Substitutions in a nanobody against the protein component of ribonuclease P

The starting design was a 113-residue nanobody that the calculation could not place with confidence anywhere on its target, the ribonuclease P protein component from Syntrophomonadaceae. Every structure and outcome here came from a computer prediction, and nothing was measured in a laboratory.

Target sequence: MLNRMFRISKSKDYQHTYRNGLKIPGKYLIAYISANGMGKNRFGVVASKKVGNAVKRNKAKRRLRAIARESQGKLSQGHDIVMIARQSMVGADYNRIEKDFYTVMKKARLC

Starting nanobody: DVQLQASGGGSVQAGGSLRLSCVASQNLSSTTFLGWYRQVPGSQRERVALIHVDIADYAGSVEGRFTISRDNAKNSIYLQMNNLKPEDSAVYYCRAYGSRDYWGQGTQVTVSS

This is the structural model for those sequences.
Amino acid sequence: MLNRMFRISKSKDYQHTYRNGLKIPGKYLIAYISANGMGKNRFGVVASKKVGNAVKRNKAKRRLRAIARESQGKLSQGHDIVMIARQSMVGADYNRIEKDFYTVMKKARLC
Amino acid sequence: DVQLQASGGGSVQAGGSLRLSCVASQNLSSTTFLGWYRQVPGSQRERVALIHVDIADYAGSVEGRFTISRDNAKNSIYLQMNNLKPEDSAVYYCRAYGSRDYWGQGTQVTVSS
């Protein structure tokens, strides 16, 4: 699981990222990416009711957190990254979601 | 410290165009986020456009009318504003932020009907 040091926990930090960040849509997720001034990346994950019931939303969040954890050391540092699960993520293969994540990160020039 | 100098504002009739420029006093990192914000008196600054490397994003109110761009050789960012409306009247500020956050001093845009 992501260490608390690498999580966006405050509502104001999510809102800052939406307001000030780049929006990069992918096939399975949407990323909002903003600079944070900390020398490290932090991640937030969101799954709305469009994804489905609580079980489906929690699964989507766990998969995105796992991808974020595995990405450490592979991305440019100093960003807050909010990932929003899209409905298309439901039933998708983990490896396809992970590939989409790195496509989105490459479009944002984090790798 | 980096200083940002914004320019190119002025008065124009609705439907007209202006091009804003912002020059940085030093080279900016390729990972720096660059943007244009605007403010009317009594309101908070609102983001108009943002560019990171070559990826741009716009506020919905200006999408299709405004274009942000950068010229790394000149340490400059630009905002091309087309089809201007009176509600676009504001002081426009350029911003560069990454590990540190820098703002220009602003340039006034006034659009008359």

Residues are numbered sequentially along each chain, without an antibody numbering scheme. Each round made one substitution in the working design, the best one up to that point, and was judged against it.

Round 1 changed V to A at position 53, in the nanobody's CDR2 loop, and the calculation disfavored it. Alanine trims valine's branched hydrophobic side chain to a methyl group. Neither version had a reliable placement, so the result could not be traced to a contact.

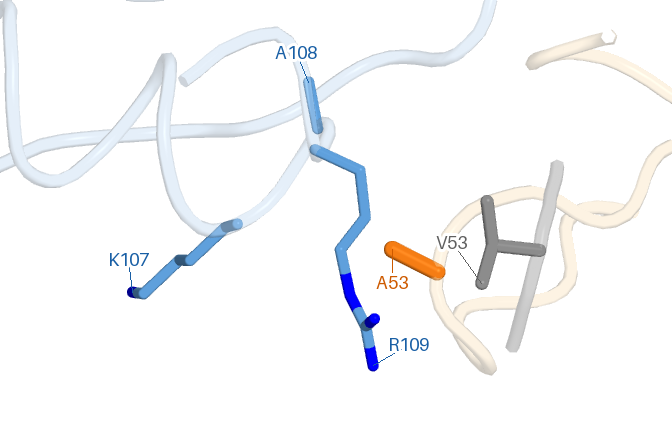
V to A at position 53 near target K107, A108 and R109, with the old side chain in gray, the new one in orange and the target's residues in blue. Only one of the repeated predictions is pictured each time, with dashes for its possible hydrogen bonds; the discussion ignores those that don't recur across predictions.

In round 2, D to E at neighboring position 54 was disfavored. Glutamate keeps the negative charge and carries it one carbon farther out. The binding arrangement remained uncertain, leaving no contacts to explain the difference.

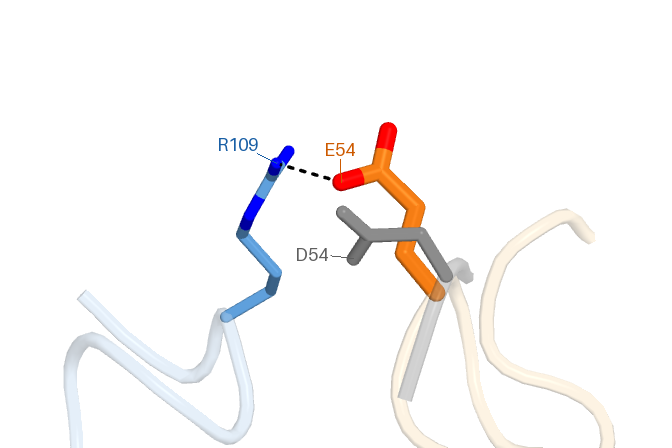
D to E at position 54, shown with target R109.

Round 3 tried V to L at position 53, which the calculation also disfavored. A larger hydrophobic side chain did no more to settle the nanobody on the target than a smaller one had, and the starting sequence remained the working design.

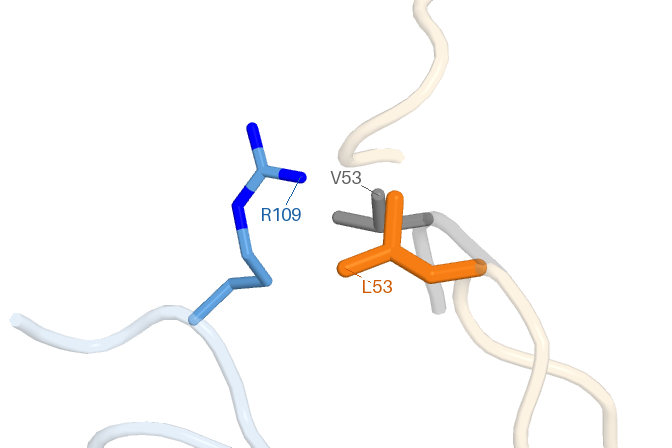
V to L at position 53, shown with target R109.

Round 4 moved to CDR3 with Y to H at position 97, and the calculation favored it. The nanobody now took up a well-defined position, with H97 resting against A35 on a strand of the target. Histidine keeps a flat ring but is smaller than tyrosine, so it may have fitted more easily beside that strand. This variant became the working design, and its model allowed contacts elsewhere in the interface to be read as well.

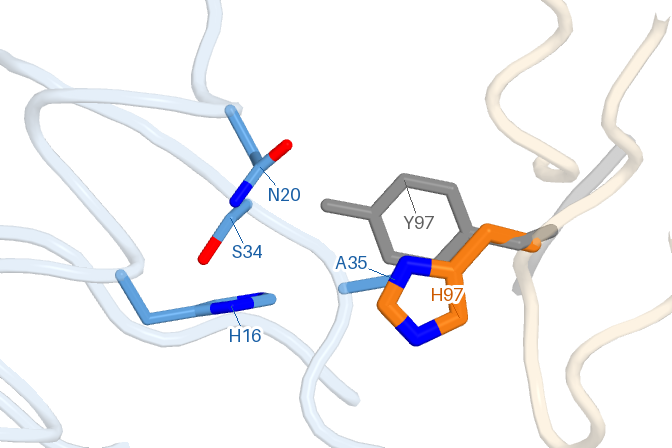
Y to H at position 97, shown with target H16, N20, S34 and A35.

L to F at position 50 in CDR2, the substitution of round 5, was strongly disfavored. The leucine had lain against target G21 and L22, where a loop runs into a strand, and with phenylalanine the placement became uncertain again. Glycine has no side chain and lets a partner come close to the backbone, so a broad, rigid ring may have been too much for the space.

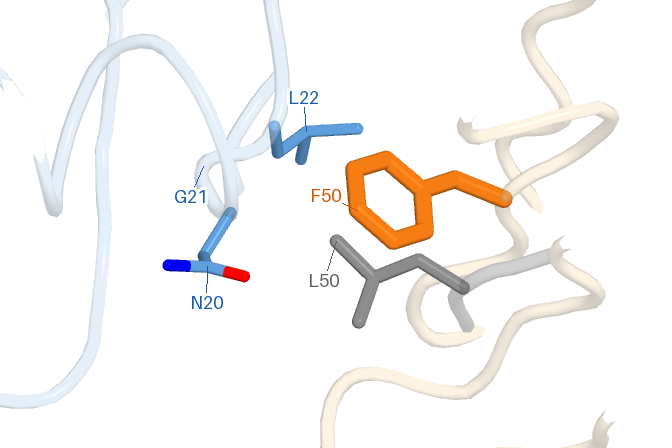
L to F at position 50, shown with target N20, G21 and L22.

Round 6 made L to Y at position 50, and this too was heavily disfavored. The leucine's fit against target G21 and L22 again gave way to an unsettled complex. That the ring fared badly with or without a hydroxyl suggested a problem of size or shape.

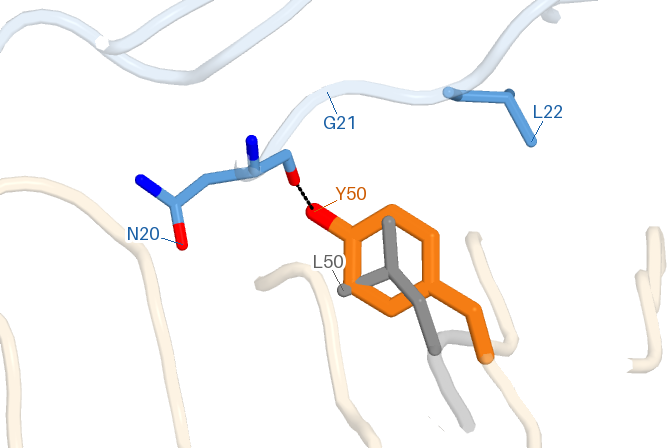
L to Y at position 50, shown with target N20, G21 and L22.

The calculation disfavored round 7, H to V at position 97. Histidine had touched target A35, whereas the valine variant could not be placed reliably. Simply being smaller than the original tyrosine was evidently not enough, which hinted that histidine's ring shape or polarity mattered.

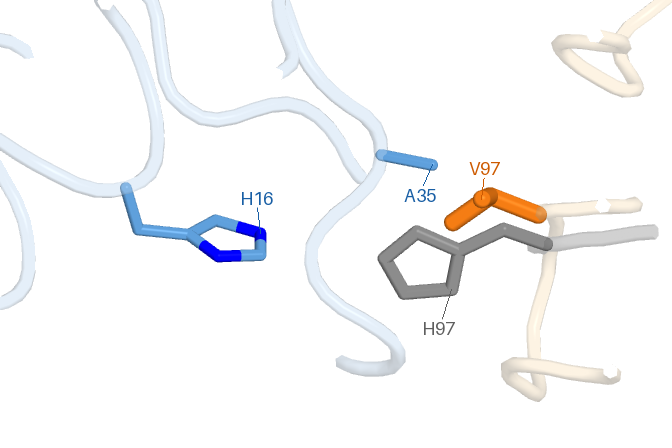
H to V at position 97, shown with target H16 and A35.

Round 8 put D to Y at position 54 and was disfavored by a wide margin. In the working design, D54 formed a salt bridge with R109, in a loop near the target's C-terminus. Tyrosine removed the negative charge and added bulk, and the model no longer settled on a binding arrangement. The charge pair was probably an important anchor, although crowding by the ring could also have contributed.

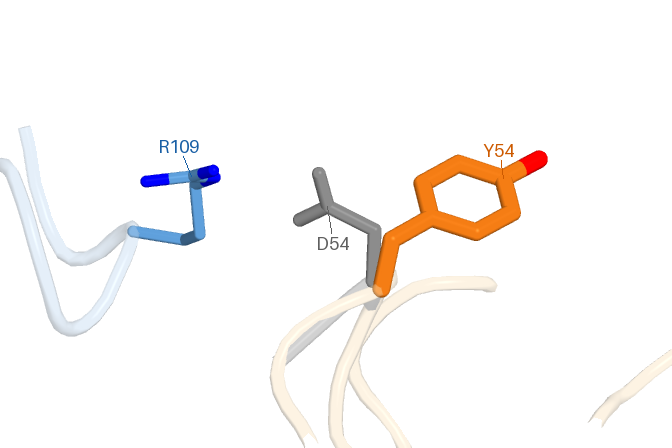
D to Y at position 54, with the variant laid onto the earlier design's pose beside target R109.

In round 9, F to Y at position 33 in CDR1 was favored by the calculation. The phenylalanine had sat against target I33, S34, A35 and H79, all on strands. Tyrosine kept those contacts, reached target L22 as well and formed a hydrogen bond with H79. The added hydroxyl seemed to supply a polar link without disturbing the ring's fit. Although the nanobody's I55 lost its contact with target L22, the variant came out ahead and became the working design, carrying Y33 and H97.

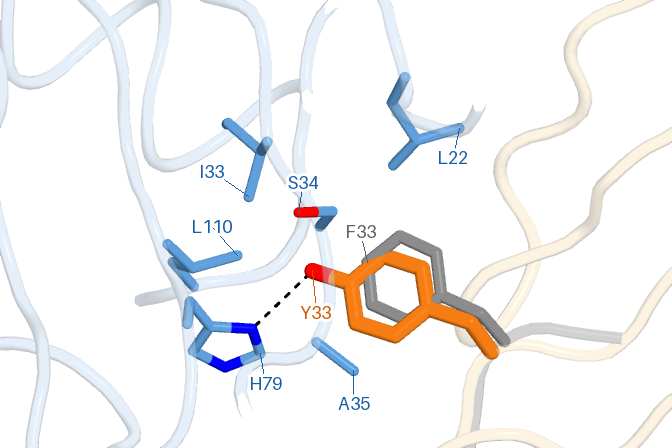
F to Y at position 33, shown with target L22, I33, S34, A35, H79 and L110.

Round 10, I to Q at position 55 in CDR2, was disfavored. Isoleucine had leaned on target R109, whose long side chain offers a hydrocarbon stretch below its charged tip. Glutamine lay against target L22 and I24 instead, while the nanobody's Y33 and H52 both lost touch with L22. A polar amide beside hydrophobic residues was probably a poor trade for the contacts given up.

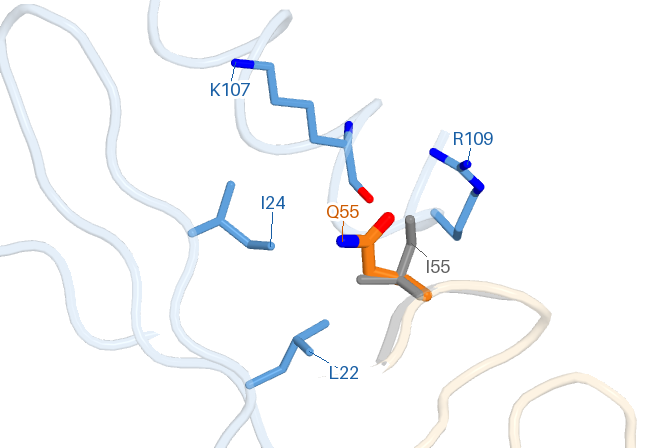
I to Q at position 55, shown with target L22, I24, K107 and R109.

Round 11 changed H to Y at position 52, also in CDR2, and the calculation disfavored the result. Histidine had contacted target L22, and tyrosine kept that contact while extending to target H79 and R109. The contacts did not explain the outcome, but they showed that touching more of the target need not improve a design.

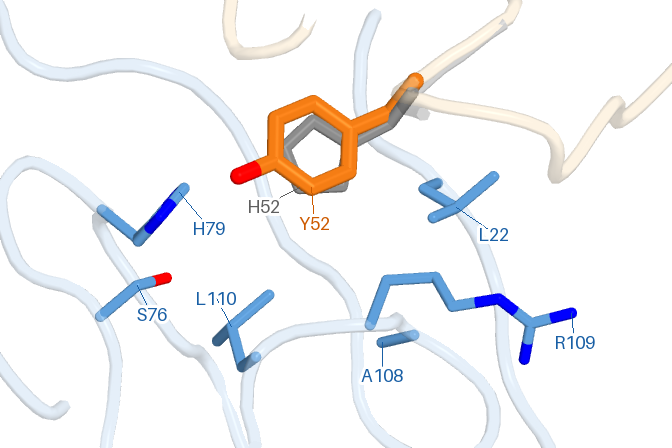
H to Y at position 52, shown with target L22, H79, A108 and R109.

The calculation strongly favored round 12, D to Q at position 57 in CDR2. Aspartate had made a hydrogen bond to the backbone of target K23. Glutamine preserved that bond and also lay against target L22, while the nanobody's framework residue R47 gained a hydrogen bond to the backbone of target N20. A longer, neutral side chain plausibly suited a spot next to a leucine better than a short, charged one, and its amide can both donate and accept hydrogen bonds. Q57 joined Y33 and H97 in the working design.

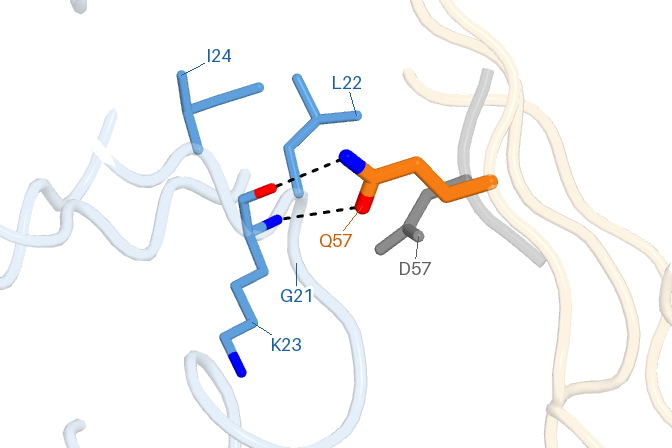
D to Q at position 57, shown with target G21, L22, K23 and I24.

H to T at position 97 was disfavored in round 13. Threonine touched target A35 just as histidine had, so the contacts alone did not account for the result. Threonine and valine are both short and branch close to the backbone, and the preference for histidine over each suggested that a compact ring filled this site better.

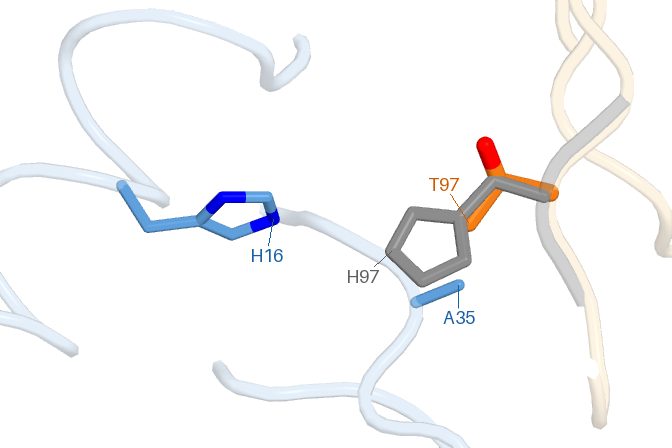
H to T at position 97, shown with target H16 and A35.

Round 14 shortened I to A at position 55, a substitution the calculation disfavored. Where isoleucine had rested firmly on target R109, alanine only grazed L22, K107 and R109. The nanobody's H52 shifted its contact from target L22 to H79, and its framework residue Y37 lost a hydrogen bond to target N20. Together with the glutamine result, this suggested that position 55 needed both hydrophobic character and enough bulk to hold its neighbors in place.

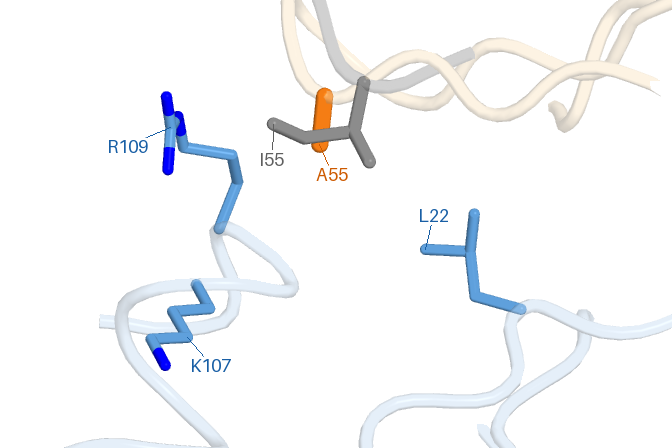
I to A at position 55, shown with target L22, K107 and R109.

In round 15, Y to V at position 33 was strongly disfavored. Tyrosine had spanned target L22, I33, S34, A35 and H79 and hydrogen bonded to H79. With valine, the nanobody had no dependable placement, probably because so short a side chain could neither cover that surface nor make the bond.

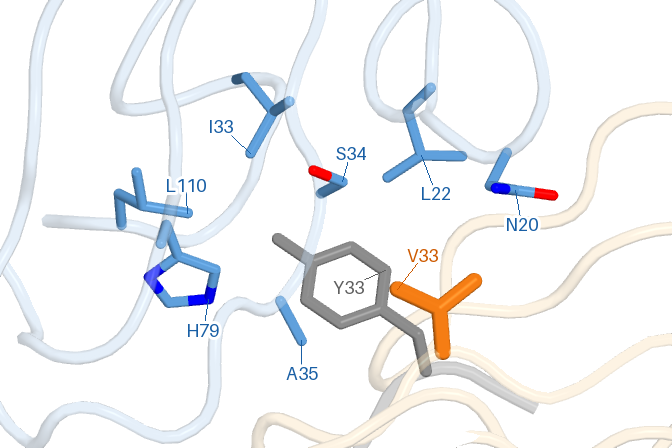
Y to V at position 33, shown with target L22, I33, S34, A35 and H79.

Round 16 tried Y to L at position 33, and the calculation disfavored it sharply as well. The tyrosine's broad contact with the target's strands again gave way to an uncertain arrangement. Leucine is larger than valine but has no flat face, so hydrophobic bulk alone did not appear sufficient.

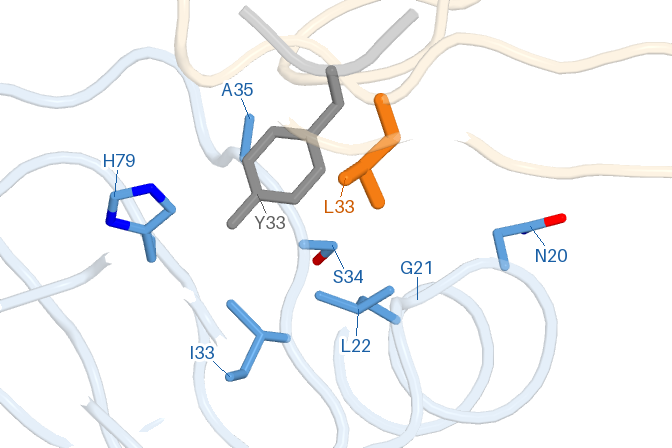
Y to L at position 33, shown with target L22, I33, S34, A35 and H79.

Round 17 repeated L to F at position 50, now with Y33 and Q57 present, and it was again heavily disfavored. Leucine had still been nestled against target G21 and L22, and phenylalanine once more left the complex poorly defined. The gains elsewhere had apparently made no room for a ring here.

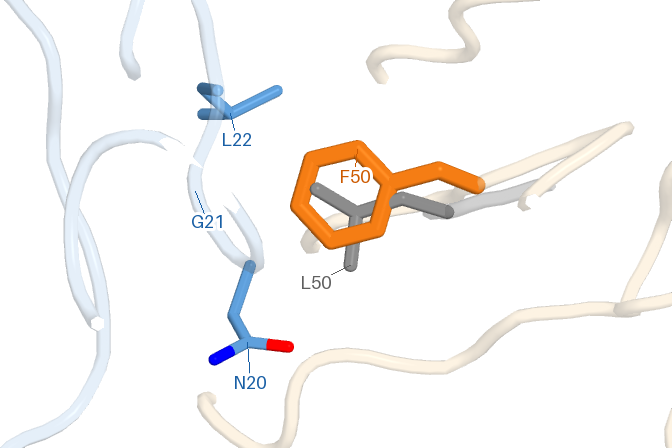
L to F at position 50 in the design carrying Y33 and Q57, shown with target N20, G21 and L22.

Y to M at position 33, in round 18, was disfavored by a large margin. Methionine retained the contacts with target L22, I33 and S34 but lost A35 and H79, including the hydrogen bond. The nanobody's H97 picked up a hydrogen bond to the backbone of target A35, which did not compensate. Since phenylalanine had reached both A35 and H79 without a hydroxyl, the aromatic ring itself was probably what covered the whole patch.

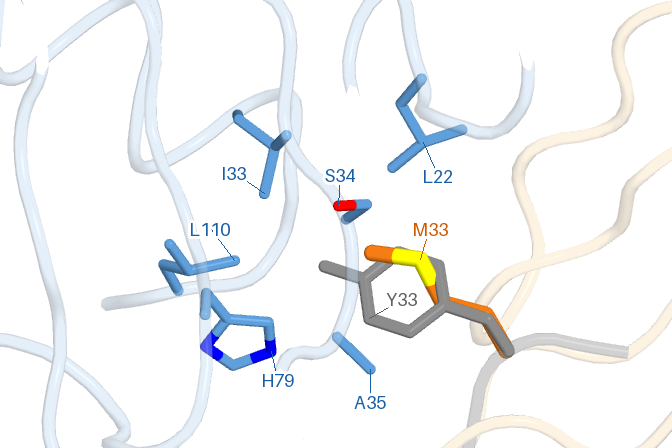
Y to M at position 33, shown with target L22, I33, S34, A35 and H79.

Round 19 changed G to L at position 98 in CDR3, and the calculation strongly disfavored it. Both residues only brushed target A35 and G37. Elsewhere, the nanobody's I55 gained a contact with target L22, its R95 one with N20, and its H97 a hydrogen bond to the backbone of A35. These gains did not explain the outcome. One possibility is that the loop relied on a backbone shape that glycine adopts more readily than leucine.

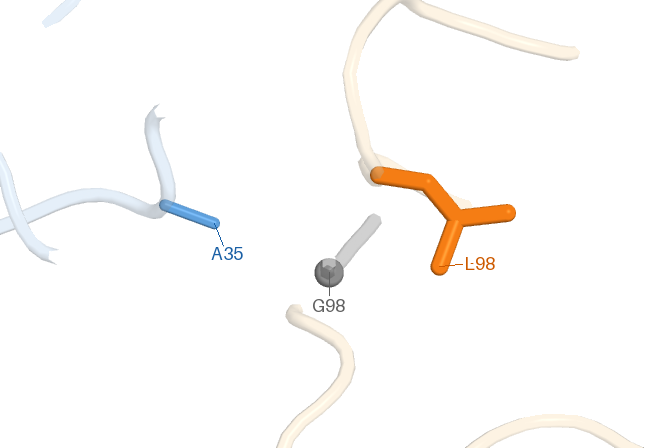
G to L at position 98, shown with target A35.

The best design overall was the one from round 12, which combined F to Y at position 33, D to Q at position 57 and Y to H at position 97. The calculation strongly favored it over the start and placed it on the target with confidence.

Final nanobody: DVQLQASGGGSVQAGGSLRLSCVASQNLSSTTYLGWYRQVPGSQRERVALIHVDIAQYAGSVEGRFTISRDNAKNSIYLQMNNLKPEDSAVYYCRAHGSRDYWGQGTQVTVSS

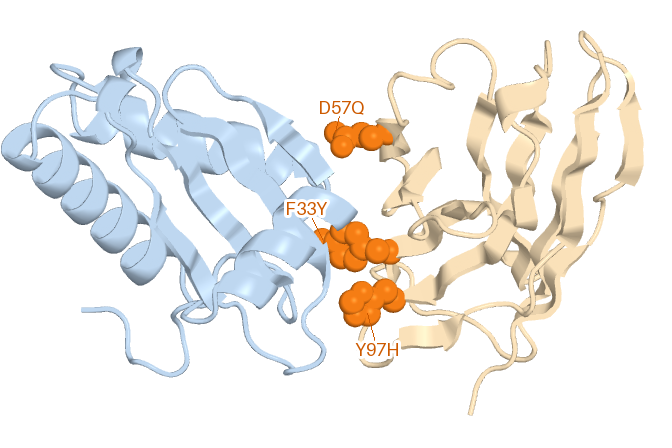
The whole final complex, with the target in pale blue, the nanobody in pale orange and the side chains that differ from the start as orange spheres.

On the strand surface formed by target L22, I33, S34, A35 and H79, the predictions favored an aromatic ring at nanobody position 33, preferably a tyrosine able to hydrogen bond to H79. Beside it, against target A35, histidine was the preferred residue at position 97, with glycine kept at 98. Around target G21, L22 and K23, they favored leucine at position 50 and a neutral glutamine at 57 that could touch L22 while bonding to the K23 backbone.

At target R109, the predictions favored an aspartate at nanobody position 54 for the salt bridge, flanked by hydrophobic V53 and I55, though position 53 was varied only before the nanobody had a defined placement. They also preferred histidine at 52, which in the final model touched target L22 and R109 and hydrogen bonded to the backbone of A108. The nanobody's Y37, R47 and R95 each hydrogen bonded to target N20, with R47 also reaching G21 and R95 reaching H16, but these positions were never varied.

For predicted binding, the substitutions to avoid were non-aromatic residues at nanobody position 33, aromatic rings at 50, tyrosine at 52 or 54, a small or polar residue at 55, short branched residues at 97 and leucine at 98. The predictions favored side chains matched in shape and polarity to their own patch of the target over ones that merely added bulk or contacts.